# Mutations in a nanobody designed against FliW

The target is flagellar assembly factor FliW from Rickettsiales.

Target sequence: MFPKGLIGFSDSKNFCFSRSTKNNYKHFKLLQSLDNEQLCFLTLPILLKNKFIKDEDLNNAIKNLELSKSNIAIVLLCSTKEIDGKLKLVVNSRAPVFIDIVTQSAFQYVLHNSNYSLTHLL

Starting nanobody, numbered sequentially along the chain: QVQLQESGGGLEQPGGSLRLSCATSGVTGRIFERGWYRQAPGKQRELVATFAADGSTDYADFVEGRFTISRDNAKNTVYLQMNGLRPEDTAVYYCHAIVSQDGKYYMLNYWGQGTQVTVSS

Here is the predicted structure of the unmutated complex.
Amino acid sequence: MFPKGLIGFSDSKNFCFSRSTKNNYKHFKLLQSLDNEQLCFLTLPILLKNKFIKDEDLNNAIKNLELSKSNIAIVLLCSTKEIDGKLKLVVNSRAPVFIDIVTQSAFQYVLHNSNYSLTHLL
Amino acid sequence: QVQLQESGGGLEQPGGSLRLSCATSGVTGRIFERGWYRQAPGKQRELVATFAADGSTDYADFVEGRFTISRDNAKNTVYLQMNGLRPEDTAVYYCHAIVSQDGKYYMLNYWGQGTQVTVSS
């Protein structure tokens, strides 16, 4: 559940992960809205040590959200971009989603460091 | 408006074959993935096969190599070739698509109306 919704979708609060994708997308998960059956998001799970966001910035966000590092899952929202007629994936490294596994609550948090990209090319 | 139109269902004998087709129209973004789901009476809808935009495919374990998903980009159509049919394959088969728009963080699911596949004993 997203108590405050996603940025741009404040009325969409109830979600579930419906499935993983396969092959080149097998590390991604689909986040399905329960409030709007058509709406879903492609997400990329990350660990605290990852290639997109310094663990210091993730730890600060976890602290500011008052969440526990032992009960956390972190995902980046993905979008598509056409480059040279090809579909490419980009991730929002600026506003990751933090999931409290115990309460099953989720929060999208805009990182204070503005050097992170909304459209980090994969 | 995105529309998915299935065809090719019907009645078949065990061990027989059917080819399902799903034509897609009205897409203004990019198709991220297409696939087939099925739903037998009294059961939940379950994934059968997917065909992603990068050309990769995935199949549910129960397919056991009997079904093949493919596409024809010129006709904007995806197919499910179903061989070695069994009575437990009896279900309504639904085409599914996930469509994205460049620069948007959301995607949209679309479903067809379904086509009945019946495998007699």
């Amino acid at each position: 559940m997203f108590p405050k919704g996603l940025i741009g979708f404040s009325d969409s609060k109830n979600f579930c992960f419906s499935r993983s994708t396969k092959n080149n997308y097998k590390h991604f998960k689909l986040l399905q809205s329960l409030d709007n059956e058509q709406l879903c998001f492609l997400t990329l799970p990350i660990l605290l040590k990852n290639k997109f966001i310094k663990d210091e910035d993730l730890n600060n966000a976890i602290k500011n959200l008052e969440l526990s590092k032992s009960n956390i899952a972190i995902v980046l929202l993905c979008s598509t971009k056409e480059i040279d007629g090809k579909l490419k994936l980009v991730v929002n490294s600026r506003a990751p989603v933090f999931i409290d596994i115990v309460t099953q609550s989720a929060f999208q948090y805009v990182l204070h460091n503005s050097n992170y990209s909304l459209t980090h090319l994969l | 408006q995105v529309q998915l139109q299935e065809s090719g269902g019907g009645l078949e004998q065990p061990g027989g074959s059917l080819r399902l087709s799903c034509a897609t129209s009205g897409v203004t973004g990019r198709i991220f993935e297409r696939g087939w789901y099925r739903q037998a009476p009294g059961k939940q809808r379950e994934l059968v096969a997917t065909f992603a935009a990068d050309g990769s495919t995935d199949y549910a374990d129960f397919v056991e190599g009997r079904f093949t998903i493919s596409r024809d980009n010129a006709k904007n159509t995806v197919y499910l070739q179903m061989n070695g049919l069994r009575p437990e394959d009896t279900a309504v088969y639904y085409c599914h698509a996930i469509v994205s728009q460049d620069g948007k963080y959301y995607m949209l699911n679309y479903w067809g109306q379904g086509t009945q596949v019946t495998v007699s004993s």

All structures here are computed, and every effect on binding is a prediction drawn from those modelled interfaces, not a measurement.

## 1. p.Tyr110His

The mutation p.Tyr110His, in CDR3, leaves predicted binding essentially unchanged from the starting nanobody, which remains the baseline. Tyrosine only grazes target Gln38, and the smaller histidine ring does the same. Neither ring appears to contribute much through direct contact.

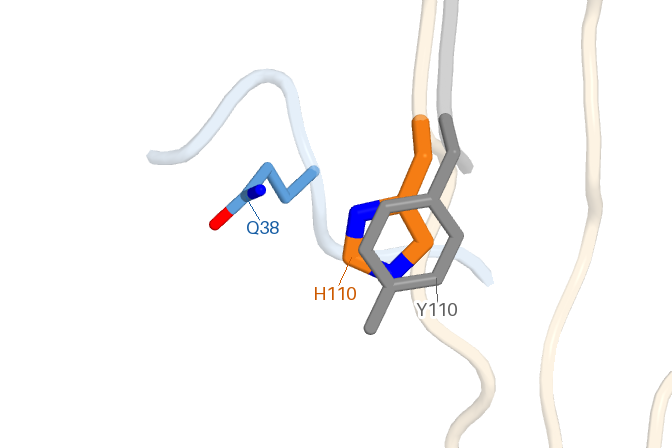
Close-up of p.Tyr110His near target Gln38, with the old side chain in gray, the new one in orange and the target in blue. In every panel, a dashed line is a polar contact in that particular model; the text follows the consensus of the predictions, so the two can differ.

## 2. p.Tyr110Arg

At the same position, p.Tyr110Arg gives a predicted loss and is not kept. The variant cannot be placed reliably on FliW, so its contacts are unknown. Tyrosine's marginal contact with target Gln38 does not explain the loss, although the position may accommodate a ring more readily than a long, charged chain.

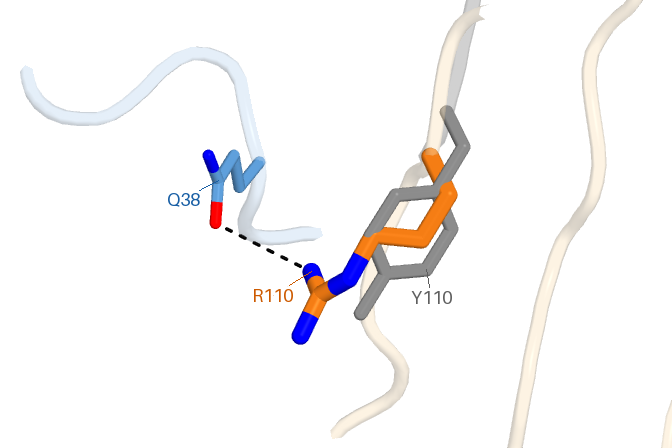
Close-up of p.Tyr110Arg with target Gln38.

## 3. p.Asp102Glu

The CDR3 mutation p.Asp102Glu yields a predicted gain and becomes the baseline. Aspartate lies against target Lys81 and Glu82 and hydrogen-bonds to the Glu82 backbone. Glutamate retains only the Lys81 contact and is still near the like charge of Glu82, so the local contacts do not account for the gain.

Elsewhere, binder Phe32 meets target Asn23, binder Glu33 hydrogen-bonds to target Thr21, and binder Asp54 bonds to the backbone of target Asn24, while binder Ser56 leaves Asn23. The benefit may come from this wider adjustment.

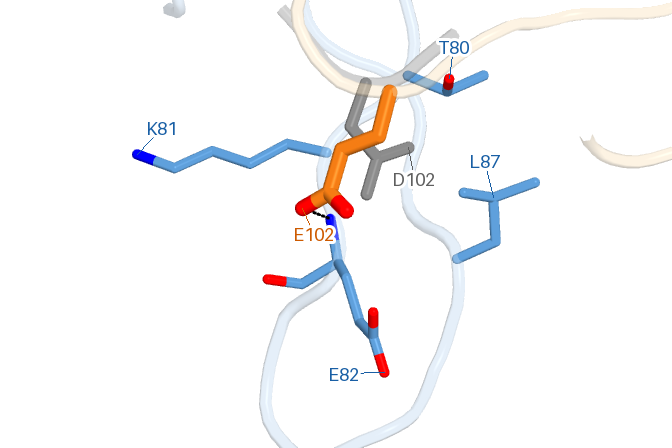
Close-up of p.Asp102Glu with target Thr80, Lys81, Glu82 and Leu87.

## 4. p.Phe32Gln and p.Tyr105Phe

Combining p.Phe32Gln in CDR1 with p.Tyr105Phe in CDR3 causes a large predicted loss, and neither is retained. In the baseline, binder Phe32 rests on target Asn23 and Leu42, and binder Tyr105 on target Ser79. The variant has no dependable modelled orientation. Replacing a hydrophobic ring with an amide could be costly, as could removing the tyrosine hydroxyl, but this design cannot separate the two.

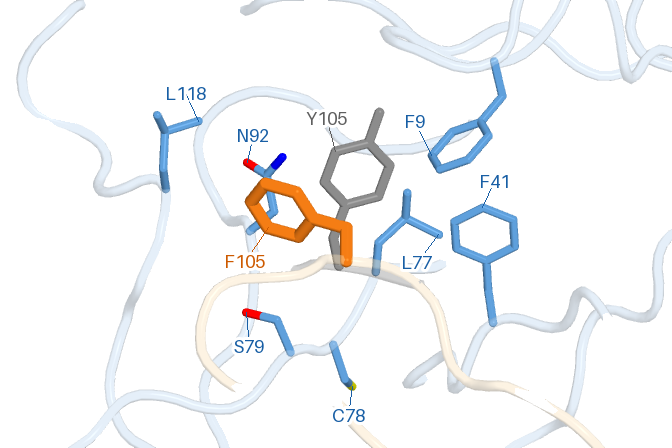
Close-up of p.Tyr105Phe with target residues including Phe41, Leu77, Ser79, Asn92 and Leu118.

## 5. p.Thr57Gln

In CDR2, p.Thr57Gln is predicted to be neutral, and the baseline keeps threonine. Neither side chain makes a persistent contact with FliW, which probably explains why exchanging one polar residue for a longer one matters so little.

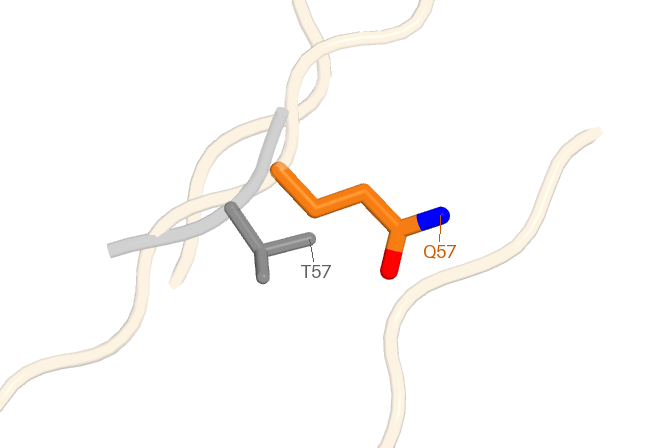
Close-up of p.Thr57Gln, with no target residue near enough to be drawn.

## 6. p.Leu108Pro

Introducing p.Leu108Pro into CDR3 produces a large predicted loss, so the baseline stands. Leucine lies against target Gln38, whereas the proline variant finds no well-defined position on FliW. In the starting complex, the flanking binder residues Met107 and Asn109 form main-chain hydrogen bonds with target Cys40 and Gln38, respectively. Proline restricts backbone geometry and plausibly disturbs this strand-like pairing.

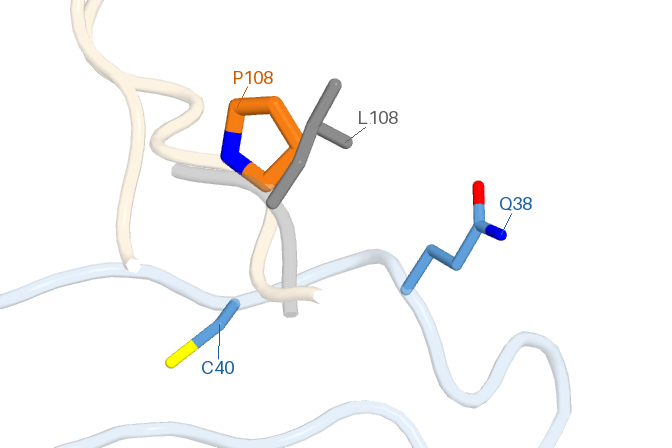
Close-up of p.Leu108Pro with target Gln38 and Cys40.

## 7. p.Asn109Lys

With p.Asn109Lys in CDR3, predicted binding is about level with the baseline, and the mutation is not adopted. Asparagine hydrogen-bonds to target Gln32 and to the backbone of target Glu37 and Gln38. Lysine gives up the side-chain bonds to that backbone, but keeps the Gln32 bond and the main-chain pairing with Gln38, and adds packing against target Gln32 and Cys40. Contacts also shift in CDR1 and CDR2, and the exchanges seem roughly to cancel.

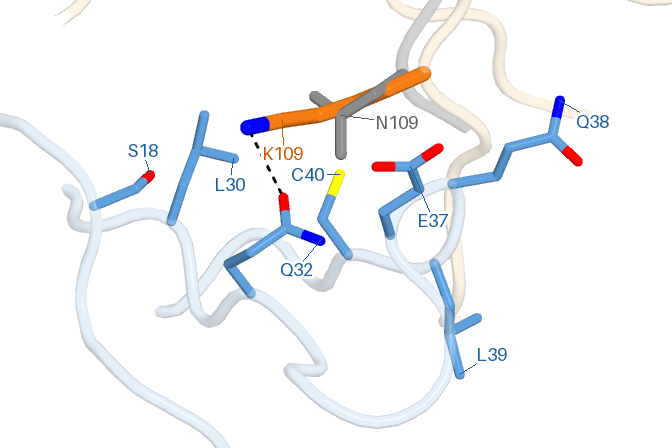
Close-up of p.Asn109Lys with target residues including Gln32, Glu37, Gln38 and Cys40.

## 8. p.Arg30Tyr and p.Glu33Trp

The CDR1 pair p.Arg30Tyr and p.Glu33Trp results in a predicted loss and is set aside. Tyrosine preserves arginine's contact with target Leu87 and adds packing and a hydrogen bond with target Glu82. Tryptophan leans on target Thr21 but forfeits glutamate's hydrogen bond to it and the salt bridge with target Arg19. Binder framework residue Tyr37 also loses its bond to Arg19. Depriving this arginine of its partners is a likely cost, though neither mutation is tested alone.

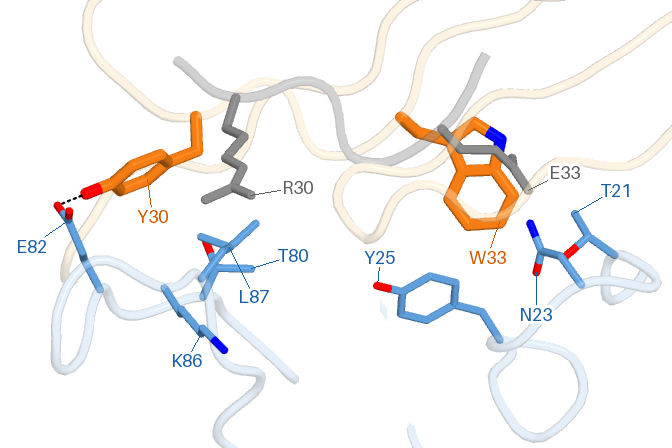
Close-up of p.Arg30Tyr and p.Glu33Trp with target residues including Thr21, Glu82 and Leu87.

## 9. p.Leu108Arg

For p.Leu108Arg in CDR3, the outcome is a predicted loss, and leucine stays. Where leucine sits against target Gln38, arginine only brushes target Asn36 and Gln38. Further away, binder Glu33 loses its bond to target Thr21 as binder Phe32 and Ala52 pick up target Tyr25. Taken with the proline result, this suggests that the position needs both side-chain packing and an undistorted backbone.

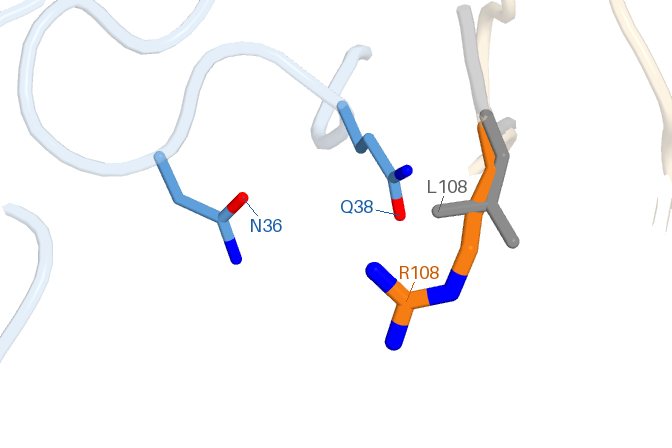
Close-up of p.Leu108Arg with target Asn36 and Gln38.

## 10. p.Phe32Leu

The CDR1 mutation p.Phe32Leu brings a large predicted loss and is discarded. Phenylalanine contacts target Asn23 and Leu42, while leucine scarcely reaches target Tyr25 and Leu42. Binder Asp54 also loses its bond to the target Asn24 backbone, although binder Met107 gains packing with target Cys40. Hydrophobicity alone appears insufficient here, with the reach and flat face of the ring probably needed to fill the space.

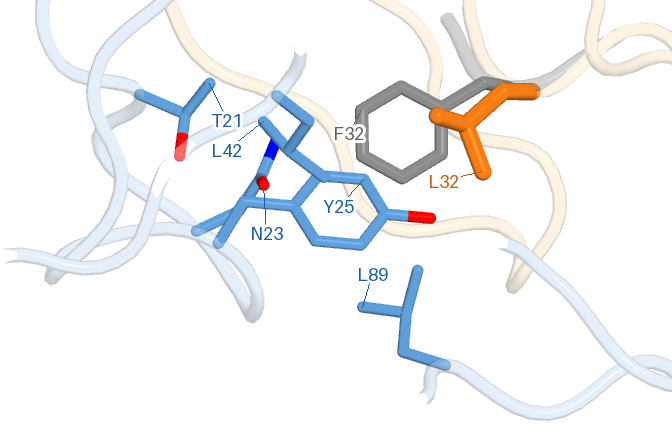
Close-up of p.Phe32Leu with target Thr21, Asn23, Tyr25, Leu42 and Leu89.

## 11. p.Gln101Thr and p.Gly103Asn

Together, p.Gln101Thr and p.Gly103Asn in CDR3 lead to a large predicted loss, leaving the baseline as it is. Both original residues only skim target Thr80, and the variant's placement is too uncertain to assign contacts. The cause may lie in loop shape, since glycine permits unusual backbone angles and branched threonine restricts them, but neither mutation can be singled out.

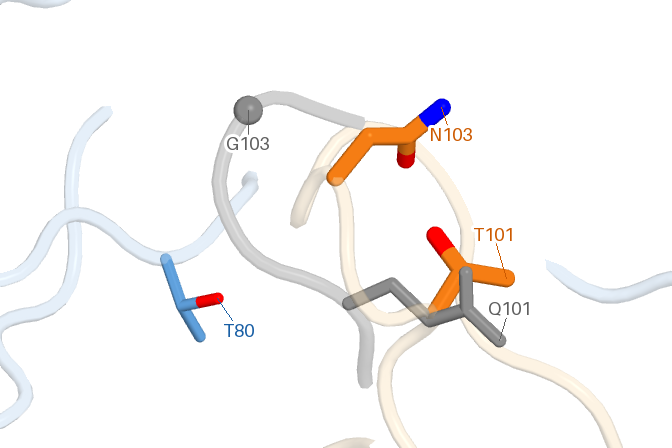
Close-up of p.Gln101Thr and p.Gly103Asn near target Thr80, with the variant superimposed on the baseline's pose.

## 12. p.Glu33Asp

Shortening a CDR1 side chain through p.Glu33Asp gives a predicted loss, so glutamate is retained. Aspartate still forms the salt bridge with target Arg19 but no longer hydrogen-bonds to target Thr21. Among other shifts, the bond from binder Tyr37 to Arg19 disappears. Because the charge is preserved, glutamate's extra methylene probably matters for the geometry of this polar network.

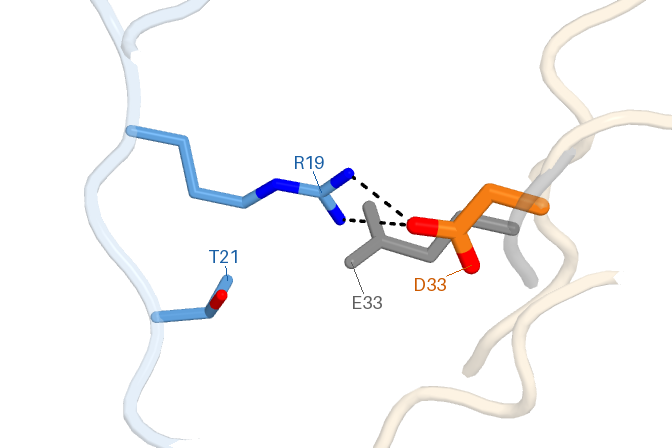
Close-up of p.Glu33Asp with target Arg19 and Thr21.

## 13. p.Tyr106Asp

The design carrying p.Tyr106Asp in CDR3 shows a large predicted loss and goes no further. Tyrosine covers a hydrophobic patch formed by target Phe9, Leu39 and Phe41, whereas no reliable complex emerges with aspartate. A carboxylate would have to shed water there without a compensating charge, a likely reason for the loss.

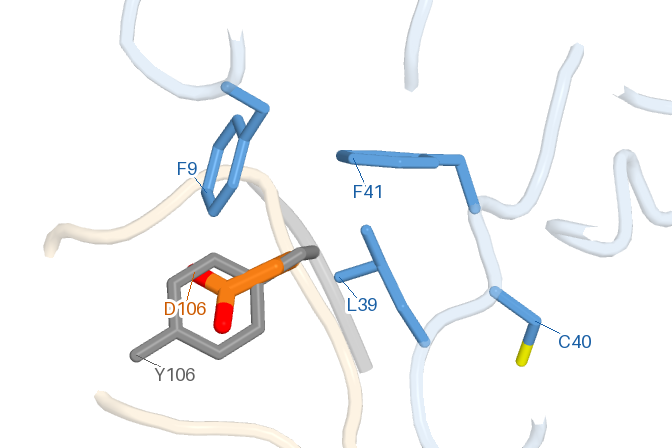
Close-up of p.Tyr106Asp with target Phe9, Leu39, Cys40 and Phe41.

## 14. p.Ala53Tyr and p.Ser56Thr

In CDR2, p.Ala53Tyr and p.Ser56Thr jointly give a predicted gain, and both enter the baseline alongside p.Asp102Glu. Alanine has no lasting target contact, but tyrosine reaches target Asn23, Leu87 and Leu89 and hydrogen-bonds to target Asn24. A ring bearing a hydroxyl suits this partly nonpolar, partly polar surface. Threonine, like serine, only grazes target Lys22. The contacts point toward the tyrosine, but the gain can be assigned only to the pair.

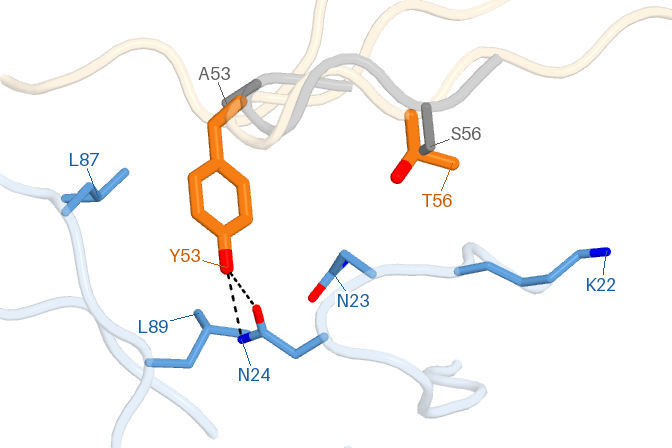
Close-up of p.Ala53Tyr and p.Ser56Thr with target Lys22, Asn23, Asn24, Leu87 and Leu89.

## 15. p.Tyr106Val

The CDR3 mutation p.Tyr106Val produces a predicted gain and is carried forward. Valine engages the same target residues as tyrosine: Phe9, Leu39 and Phe41. Set beside the aspartate result, this suggests that the patch calls for nonpolar surface but does not require an aromatic ring. A compact side chain may fit more comfortably, although the unchanged partners do not reveal why valine is preferred.

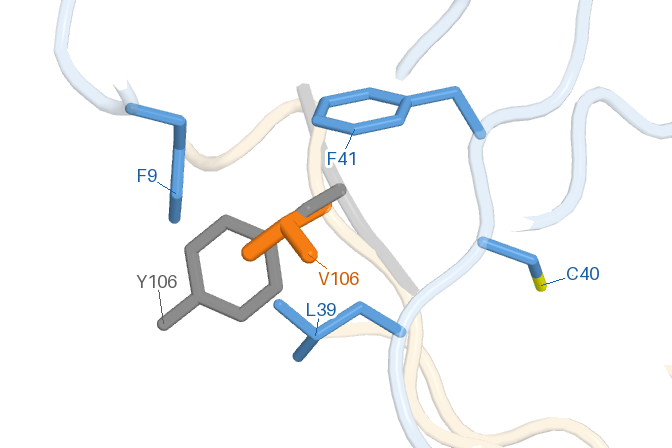
Close-up of p.Tyr106Val with target Phe9, Leu39, Cys40 and Phe41.

## 16. p.Asn109Lys

On the updated baseline, p.Asn109Lys registers a predicted loss and is not kept. Lysine again retains the bond to target Gln32 and adds contact with target Cys40, while giving up asparagine's side-chain bonds to the target Glu37 and Gln38 backbone. This time, binder Phe32, Asp54 and Thr56 lose packing with target Leu89, Asn23 and Lys22, respectively, though binder Tyr105 gains a bond to target Asn92. The contrast with design 7 suggests that the cost depends on the surrounding sequence.

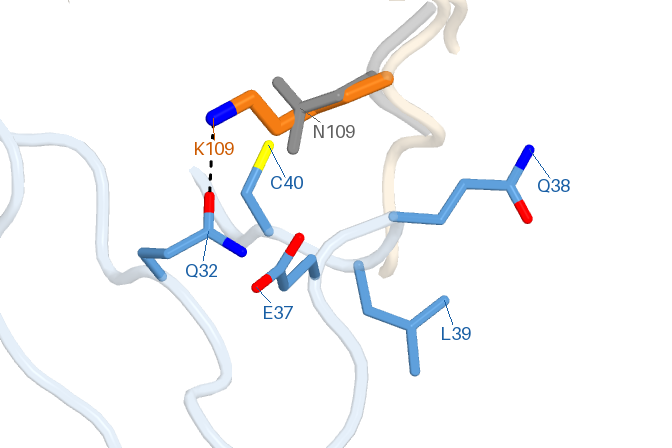
Close-up of p.Asn109Lys with target Gln32, Glu37, Gln38, Leu39 and Cys40.

## 17. p.Thr57Gln and p.Asn109Lys

Pairing p.Thr57Gln with p.Asn109Lys gives a predicted loss, and the baseline is unchanged. Binder position 57 still has no stable contact with FliW. Lysine makes the same trade of hydrogen bonds for packing, and binder Asp54 again loses contact with target Asn23. Since lysine alone causes a loss on this baseline, it is probably responsible here too.

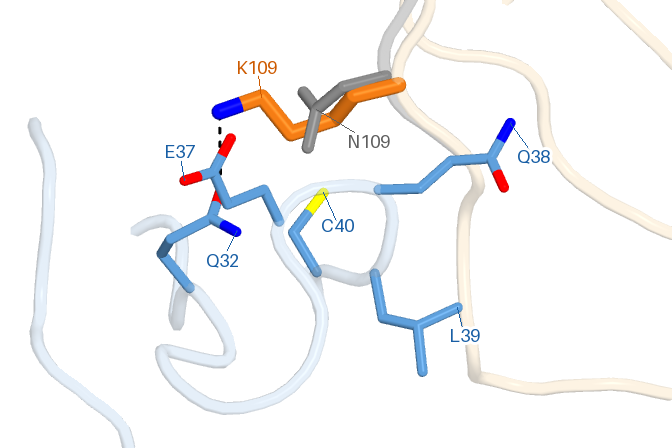
Close-up of p.Asn109Lys in the paired design, with target Gln32, Glu37, Gln38, Leu39 and Cys40.

## 18. p.Asp54Ser

The CDR2 mutation p.Asp54Ser incurs a predicted loss, so aspartate remains. Aspartate rests against target Asn23 and hydrogen-bonds to the target Asn24 backbone, whereas serine holds no consistent contact. Binder Thr50, Ala52 and Thr56 acquire contacts with Asn24, but binder Glu33, Tyr53 and Thr56 lose theirs with target Thr21, Asn23 and Lys22, respectively. Aspartate may therefore help align the loop along this stretch of FliW.

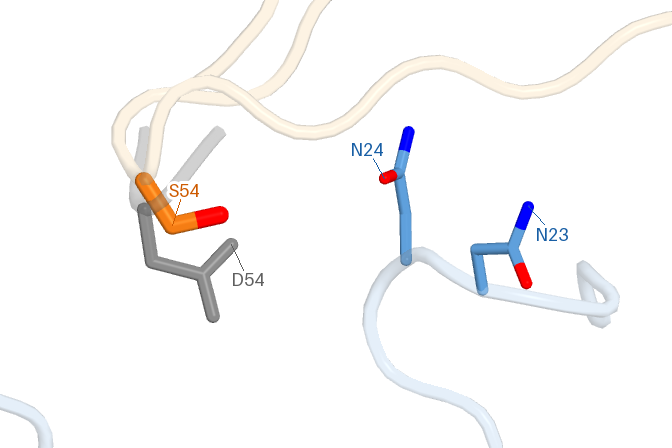
Close-up of p.Asp54Ser with target Asn23 and Asn24.

## Final design and target preferences

Design 15 is the best overall. It carries p.Ala53Tyr, p.Ser56Thr, p.Asp102Glu and p.Tyr106Val, and shows a large predicted gain over the starting nanobody, with a confidently modelled interface.

Final sequence: QVQLQESGGGLEQPGGSLRLSCATSGVTGRIFERGWYRQAPGKQRELVATFAYDGTTDYADFVEGRFTISRDNAKNTVYLQMNGLRPEDTAVYYCHAIVSQEGKYVMLNYWGQGTQVTVSS

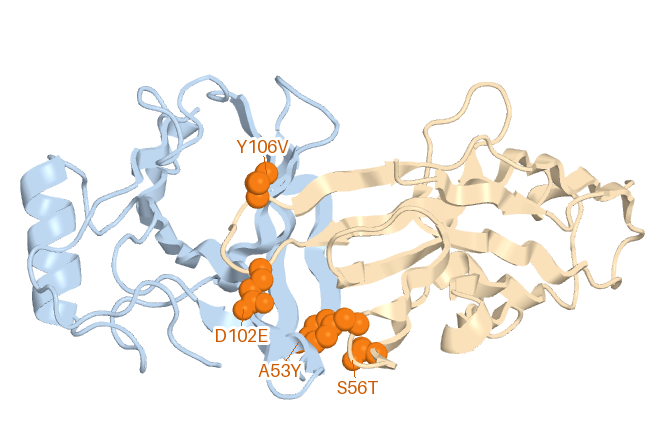
The whole final complex, with FliW in pale blue, the nanobody in pale orange and side chains that differ from the start as orange spheres.

The predictions favor a CDR3 that pairs its backbone with target Gln38 and Cys40 through binder Asn109 and Met107, with leucine between them and the asparagine amide supplying further hydrogen bonds. Binder position 106 does best with valine, among the residues tried, against target Phe9, Leu39 and Phe41. Beside it, binder Tyr105 covers the surface around target Leu77 and Ser79. Glutamate is preferred to aspartate at binder position 102, for reasons that remain unclear.

In CDR1, the models favor an aromatic ring at position 32 against target Leu42 and Leu89, and an acid at 33 long enough to engage both target Arg19 and Thr21. In CDR2, they favor Tyr53, introduced together with Thr56, reaching target Leu87 and Leu89, and Asp54 holding the target Asn24 backbone. Binder position 57 offers no predicted benefit from glutamine, nor 110 from histidine.

The predictions disfavor binders with aspartate at 106, proline or arginine at 108, arginine at 110, or smaller side chains at 32, 33 and 54. They also argue against threonine at 101 combined with asparagine at 103 and, in the final sequence, against replacing the amide of Asn109 with lysine.